Scientist: The target is the protein ElaA, and the binder is a helical minibinder of 67 residues.

Target sequence: MSSSSSHSLSLRWQCLRFEQLSTTQLYALLRLRSDVFVVEQQCAYPELDGKDVLPGVLHLLGSTDDAALAAYLRVLPPGVSYSEPSIGRVVIAAAQRGHGFAHALLREGLRVMQQHWPASAVQLGAQSHLQAFYAAHGFTPSSAVYLEDGIPHIDMLRRADAATQEPA

Starting binder: QTEREELLEKLQLASRIFYNVASEYLDSEDTEEIRKAFQKLLEEYPDDEELQEILEQYLQMYLKQFQ

Structure prediction before any mutation:
Amino acid sequence: MSSSSSHSLSLRWQCLRFEQLSTTQLYALLRLRSDVFVVEQQCAYPELDGKDVLPGVLHLLGSTDDAALAAYLRVLPPGVSYSEPSIGRVVIAAAQRGHGFAHALLREGLRVMQQHWPASAVQLGAQSHLQAFYAAHGFTPSSAVYLEDGIPHIDMLRRADAATQEPA
Amino acid sequence: QTEREELLEKLQLASRIFYNVASEYLDSEDTEEIRKAFQKLLEEYPDDEELQEILEQYLQMYLKQFQ
């Protein structure tokens, strides 16, 4: 299904530094993160971790045709959480699930990261139940399982050569 | 200490088991199909209640985030 031929199946992407976010965009992405990671997942922790404002951090927003925020992830430059650049806060608004937007979000995030760090691997800390999702995008485990805020996680790495492999 | 190490080993096992089932349904929008596959999976571990609880938690979190 083409994203351009269906209003409910396409998102508009914006990739913004903290200072480029409008106050409305900032509120929307923080509300989305809080609603899912704190409220829905029933996990009390400091979800605002001080990283959103750091230089070089990118906020990727996916919006519907009527401007509702449907999808979000955060990109951290090398050295902030890992030596590699990394992805975190991958989230789809509850009302927007079931349309393949998580796959589209991760693809767009990886495209953005390729533009900024074309020769680099990409790192993330995945919630353990999502390993298969990230594996479909070329990530493989790079740590043992650990607990973060009571939720099982595993670090996963997408090697730089996975981005340059040519189709047969 | 040791109890934490045993928990982490159990979580590691659960993650690998859940991965194998979930990988077959990444593009599926049919949550009942996924639930049935998961119930069949639990039958392979009838004497390990802790593992079953962990796998059930993984399923619930998975369905909330991507279904």

What does the site look like?

Colleague: On the target, the S128–L130 loop leads into a helix carrying Q131, A132, F133 and A135. To one side lie V145, L147 and P152; to the other, the R97–G100 loop, A102 and H103. The structures and binding effects are all computed, not measured, and may be mistaken.

Scientist: Binder F66, in helix 3, packs against target A102, L130 and F133. Give me a call on F66R: keep, cut, or indifferent?

Colleague: Cut; predicted binding worsens, and no reliable pose emerges. That patch is nonpolar, so it probably offers arginine's charge nothing in return for losing water.

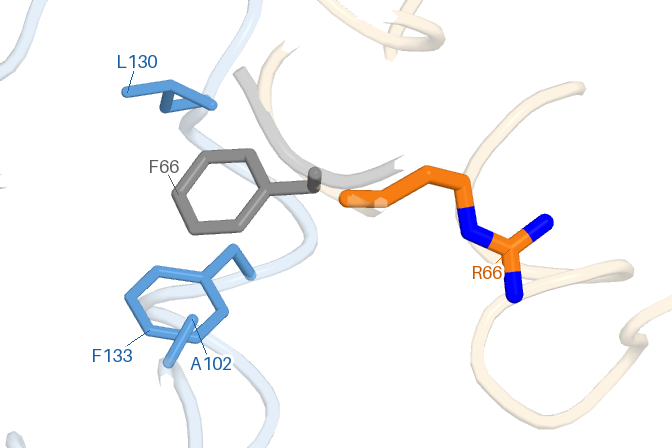
F66R near target A102, L130 and F133, with the old side chain gray, the new one orange and target residues blue. The close-ups each come from a single predicted structure, whose polar contacts are dashed; the text follows the consensus of the predictions, so the two can differ.

Scientist: Binder L7, in helix 1, only grazes target L147. Does L7Q gain or lose affinity compared with the starting design?

Colleague: It loses a great deal of predicted affinity, with no dependable placement. So faint a contact doesn't explain that; leucine may help hold the binder's own helices together.

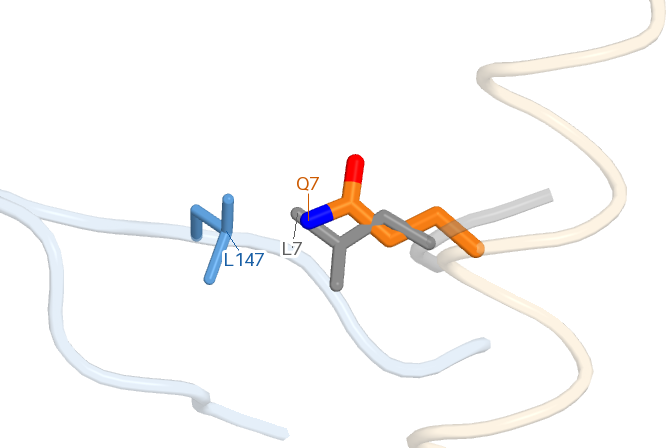
L7Q beside target L147.

Scientist: Binder Q12 packs against target V145 and hydrogen-bonds to its backbone, while binder S23 brushes target A132 and L7 brushes L147. Does binding survive L7I, Q12M and S23W intact?

Colleague: No, it weakens sharply in the prediction, and the pose is uncertain. Methionine cannot reproduce glutamine's hydrogen bond, and tryptophan adds much bulk, but any of these changes could be responsible.

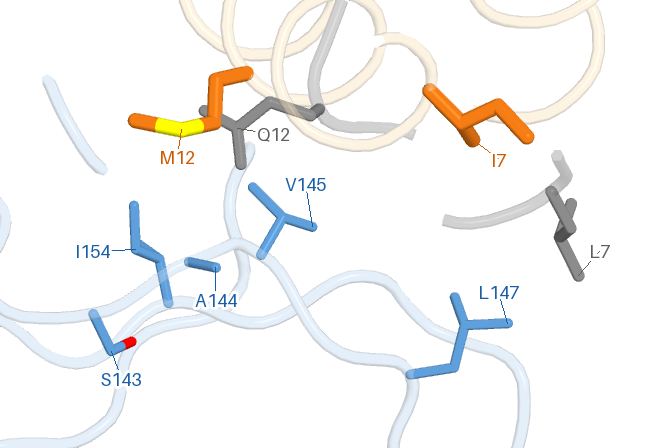
Q12M and L7I near target A144, V145 and L147.

Scientist: Binder Y19 lies on target Q131, A132 and A135. In helix 3, Y58 touches target S128, H129 and P152, and M61 touches H129. What's your call on Y19F, Y58M and M61Q?

Colleague: Indifferent; computed binding is flat, so we stay with the start. F19 and Q61 keep their predecessors' partners, while M58 no longer reaches P152. Y19's hydroxyl looks dispensable, though the changes could offset one another.

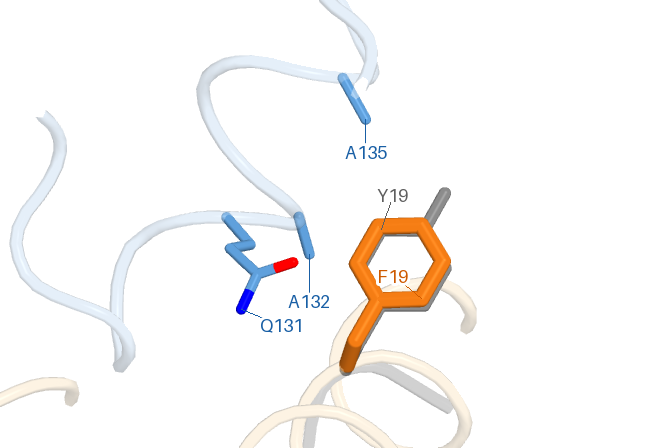
Y19F against target Q131, A132 and A135.

Scientist: Binder F18 rests on target H129, and Q12 bonds to the V145 backbone. Does Q12W with F18L gain or lose affinity?

Colleague: It is predicted to lose heavily, and has no trustworthy pose. Replacing glutamine with a bulky ring could hurt, as could removing an aromatic partner from H129; this design can't separate them.

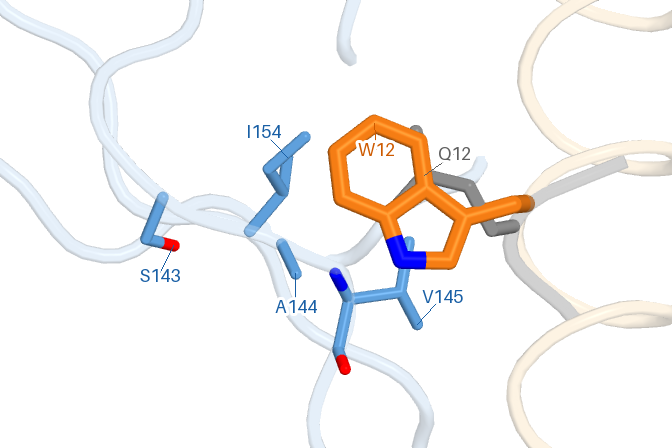
Q12W, laid onto the earlier design's pose, near target S143, A144, V145 and I154.

Scientist: Back to binder Y58, against target S128, H129 and P152. Does binding survive Y58F intact?

Colleague: Yes, and predicted binding improves, making this the current lead. F58 touches the same residues. Only the hydroxyl is gone, which suggests that it was costly to bury and that nonpolar packing suits this spot.

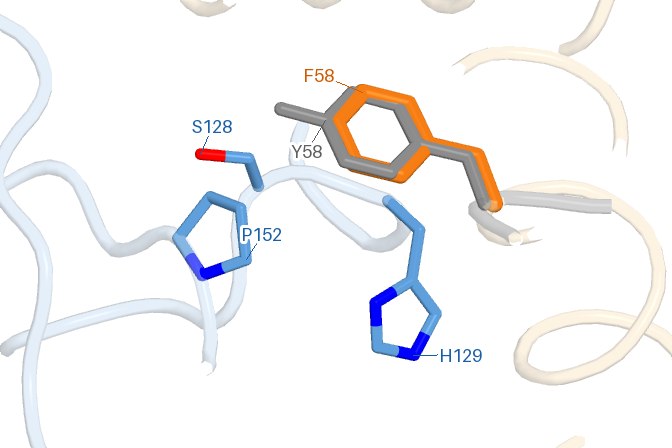
Y58F against target S128, H129 and P152.

Scientist: In the current lead, binder loop residue L26 packs on target A132 and F133, and its backbone hydrogen-bonds to H103. Binder D27 skims H103, and F18 meets H129. F18Y, L26A and D27N: keep, cut, or indifferent?

Colleague: Cut; modelled binding worsens greatly, and the placement is unreliable. Alanine offers little to pack with, but the added hydroxyl at 18 or the lost charge at 27 might matter too.

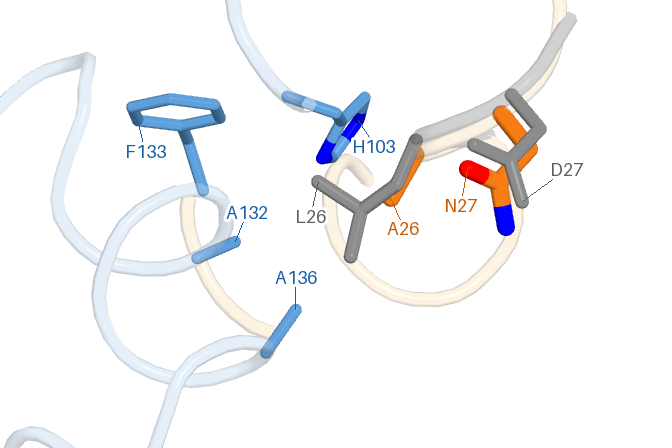
L26A and D27N, laid onto the earlier design's pose, near target H103, A132 and F133.

Scientist: Binder Y62 lightly touches target H129 and L130, while Q12 holds V145 and L26 meets H103, A132 and F133. Explain whether Q12I, L26R and Y62T together gain or lose affinity.

Colleague: They lose much of the expected affinity, leaving no convincing pose. Isoleucine gives up a side-chain hydrogen bond, arginine brings charge to a largely nonpolar patch, and threonine removes a ring. None can be blamed individually.

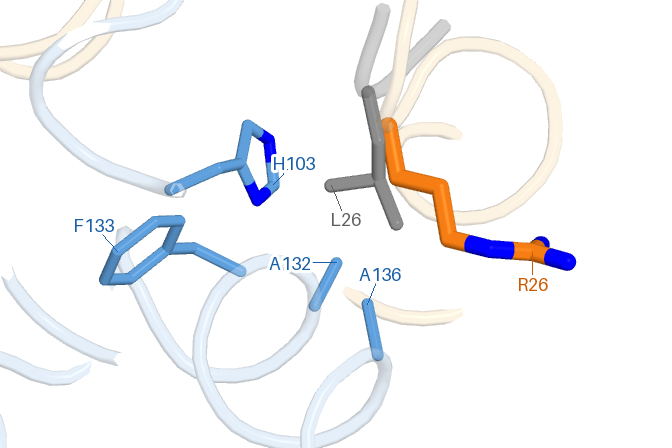
L26R near target H103, A132, F133 and A136.

Scientist: Binder L11, in helix 1, sits against target L147 and P152. Does binding come through L11W intact?

Colleague: No, the predicted weakening is large, and the binder can't be placed with confidence. Tryptophan is hydrophobic enough, but its fused rings may be too broad for this space.

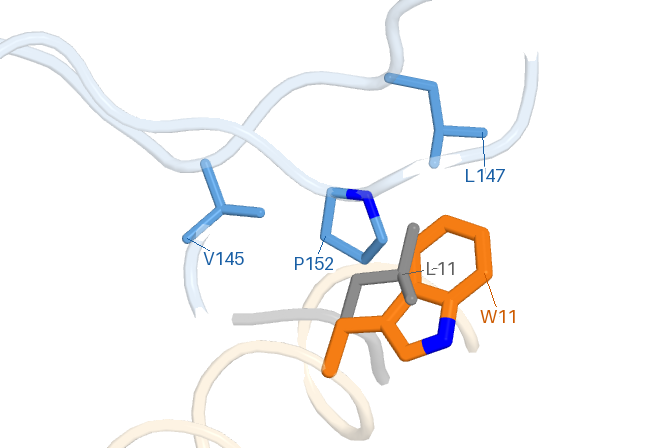
L11W near target V145, L147 and P152.

Scientist: One helical turn along, binder S15 hydrogen-bonds to target S128. Give me a call on S15L.

Colleague: Cut; computed binding is far worse, with the pose in doubt. Leucine has no hydroxyl to offer S128, and its greater size may crowd a close approach.

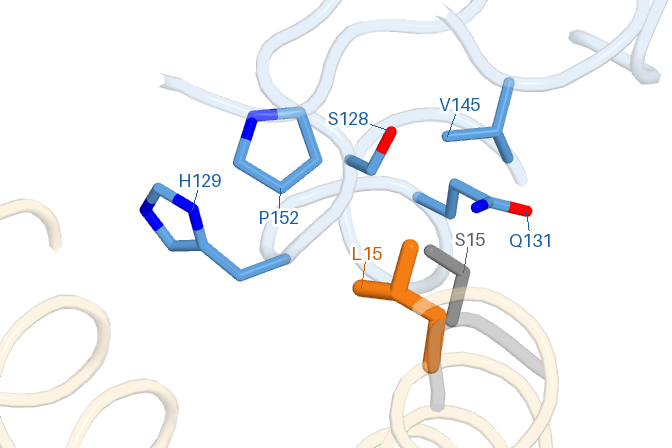
S15L near target S128, H129, Q131 and V145.

Scientist: In the current lead, binder F66 touches target A102 and L130, while L26 packs on A132 and F133 and bonds to H103. Does L26V with F66V gain or lose affinity?

Colleague: It gains predicted affinity and becomes the current lead. V26 keeps the backbone bond to H103 and now packs on target A136, V66 shifts to F133, and binder F58 loses touch with S128. Smaller nonpolar side chains may let this end settle more comfortably, though neither change earns the credit alone.

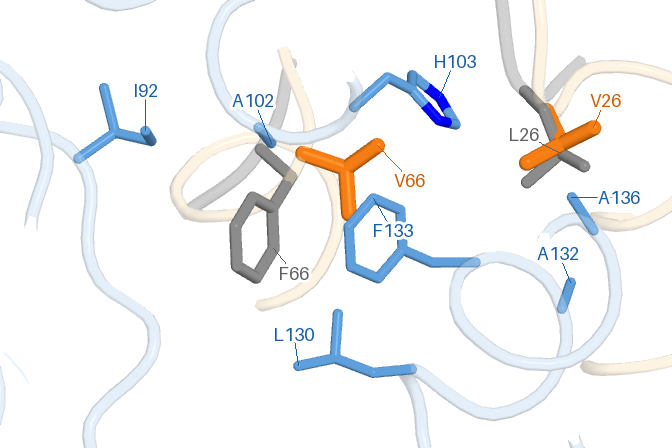
L26V and F66V among target A102, H103, L130, F133 and A136.

Scientist: Binder K64 packs against target E40, with a backbone hydrogen bond to R97, and V66 touches F133. Does binding survive K64M and V66L intact?

Colleague: Yes, intact in the prediction, but no better, so neither is carried forward. M64 keeps lysine's contacts, hinting that the charge isn't essential. L66 reaches A102 and L130 as well as F133, and binder V26 picks up A132, while binder Q65 loses L130. Broader contact evidently needn't mean a better design.

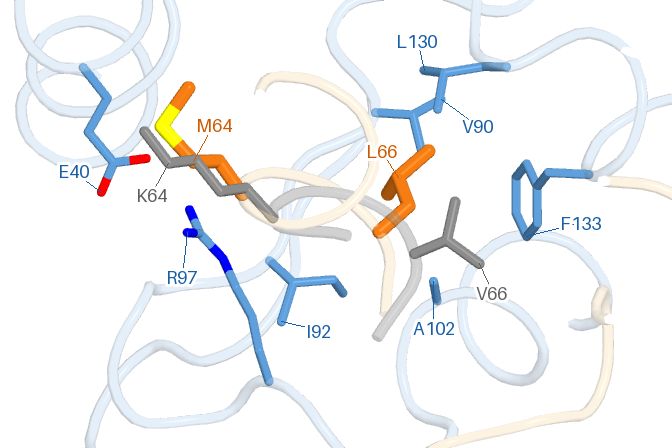
V66L and K64M near target E40, R97, A102, L130 and F133.

Scientist: Return to binder S15 and its hydrogen bond to target S128. S15T: keep, cut, or indifferent?

Colleague: Keep; predicted binding improves, and this is now the current lead. T15 retains the bond and adds packing against S128 and V145. Threonine's methyl probably fills a small gap while preserving the hydroxyl that leucine lacks.

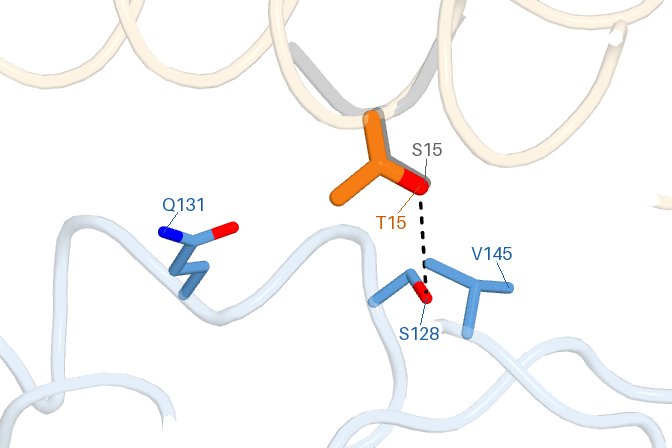
S15T beside target S128, Q131 and V145.

Scientist: Binder V26 packs against target A136, with its backbone bonded to H103. Does V26D gain or lose affinity compared with the current lead?

Colleague: It loses modelled affinity. D26 makes no lasting contact with the target, so even the backbone bond goes. A carboxylate likely prefers water to this mostly nonpolar surface, drawing the loop away.

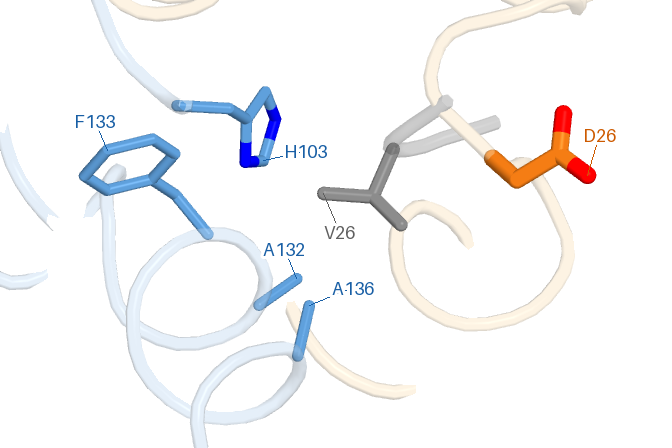
V26D near target H103, A132, F133 and A136.

Scientist: Binder Y62 now packs against target H129. Does binding survive Y62F intact?

Colleague: Yes, predicted binding is about the same, and the current lead stands. F62 only grazes H129, and binder V26 loses its contact with A136. The hydroxyl seems to matter little either way.

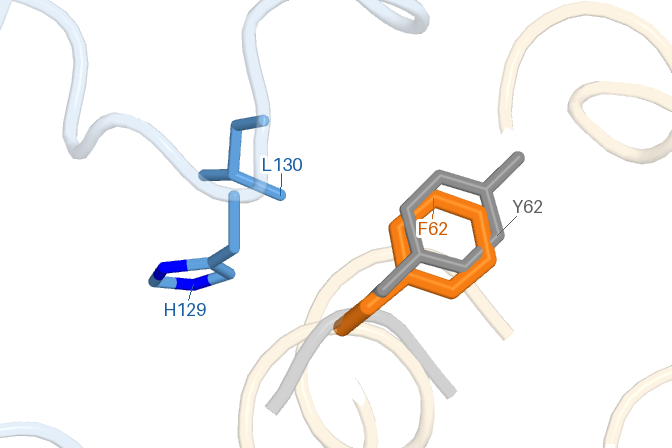
Y62F beside target H129 and L130.

Scientist: At the binder's C-terminus, Q67 makes a backbone-to-backbone hydrogen bond with target G98. What's your call on Q67L?

Colleague: Indifferent; expected binding is flat, so the change isn't kept. L67 makes the same bond, which fits a contact that depends on the main chain.

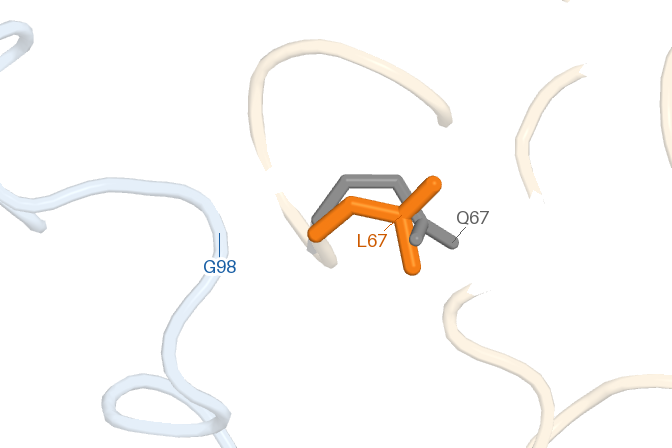
Q67L beside target G98.

Scientist: Binder L11 touches target L147 and P152, Y62 touches H129, and Q67 bonds to G98. Explain whether L11Y, Y62F and Q67F together gain or lose affinity.

Colleague: They gain affinity in the prediction, and all enter the current lead. Y11 and F62 keep those partners, and F67's backbone bonds to target H99 as well as G98. Binder L8 now packs on target Y146, and V26 on F133. Tyrosine's narrower ring may fit where tryptophan's doesn't. Y62F alone is neutral, which points toward the other changes or the combination, without isolating a cause.

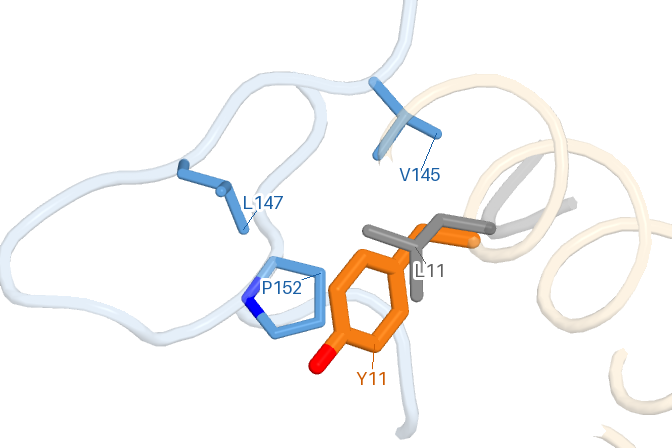
L11Y near target V145, L147 and P152.

Scientist: In this lead, binder K64 meets the target through its backbone bond to R97. Does binding survive K64F intact?

Colleague: No, predicted binding weakens drastically. F64 still makes that bond, so the contacts don't explain the loss. Since methionine is tolerated in an earlier combination, a rigid, bulky ring is a likelier problem than the missing charge.

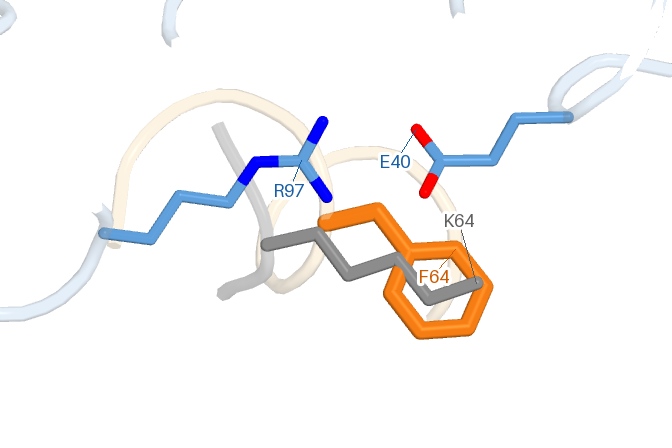
K64F near target E40 and R97.

Scientist: Binder Q65 hydrogen-bonds to target H129 and packs against H129 and L130. Q65D: keep, cut, or indifferent?

Colleague: Indifferent; computed binding is flat, and Q65 stays. D65 keeps a hydrogen bond to H129 but gives up the packing. The polar contact may be what counts, or the added charge may compensate.

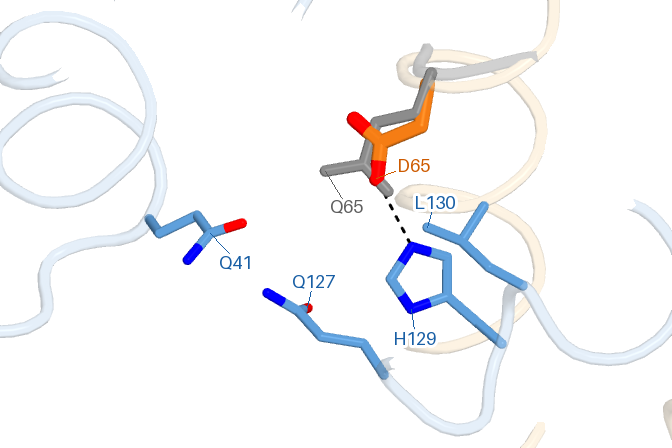
Q65D near target Q41, Q127, H129 and L130.

Scientist: Which design is best overall?

Colleague: The current lead, carrying L11Y, S15T, L26V, Y58F, Y62F, F66V and Q67F. Its predicted binding is far better than the start's, and its interface is modelled with confidence.

Final binder: QTEREELLEKYQLATRIFYNVASEYVDSEDTEEIRKAFQKLLEEYPDDEELQEILEQFLQMFLKQVF

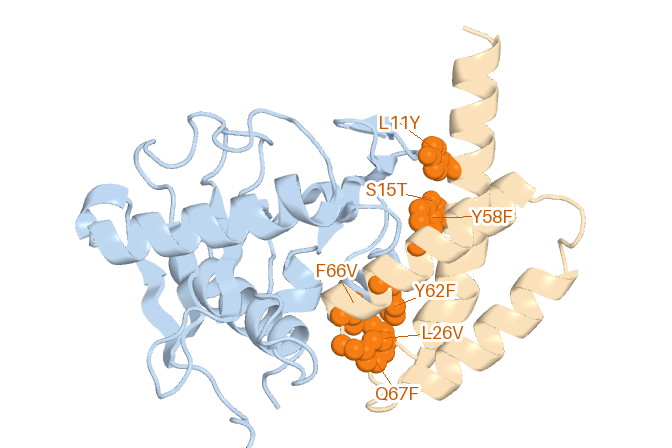
The final complex, with the target pale blue, the binder pale orange and side chains that differ from the start as orange spheres.

Scientist: So what does this target want from a binder?

Colleague: The predictions favor largely nonpolar packing around well-placed hydrogen bonds. Target H129 is the hub, met by binder F18, F58, M61, F62 and Q65. There, position 58 does better as phenylalanine than tyrosine, and either glutamine or aspartate at 65 supplies a hydrogen bond.

On the binder's helix 1, position 15 is best small and hydroxyl-bearing, with threonine serving both target S128 and V145. Leucine or tyrosine at 11 covers target L147 and P152, and a ring at 19 lies along Q131, A132 and A135. Modest nonpolar residues at binder 26 and 66 suit the patch around target F133, while the backbones of 26, 64 and 67 bond to H103, R97, G98 and H99.

The predictions argue against aspartate at binder 26, arginine at 66, glutamine at 7, tryptophan at 11, leucine at 15 and phenylalanine at 64. Binder Q12 and F18 are also safest left alone: every design replacing either is predicted to be far worse, though always with other changes present.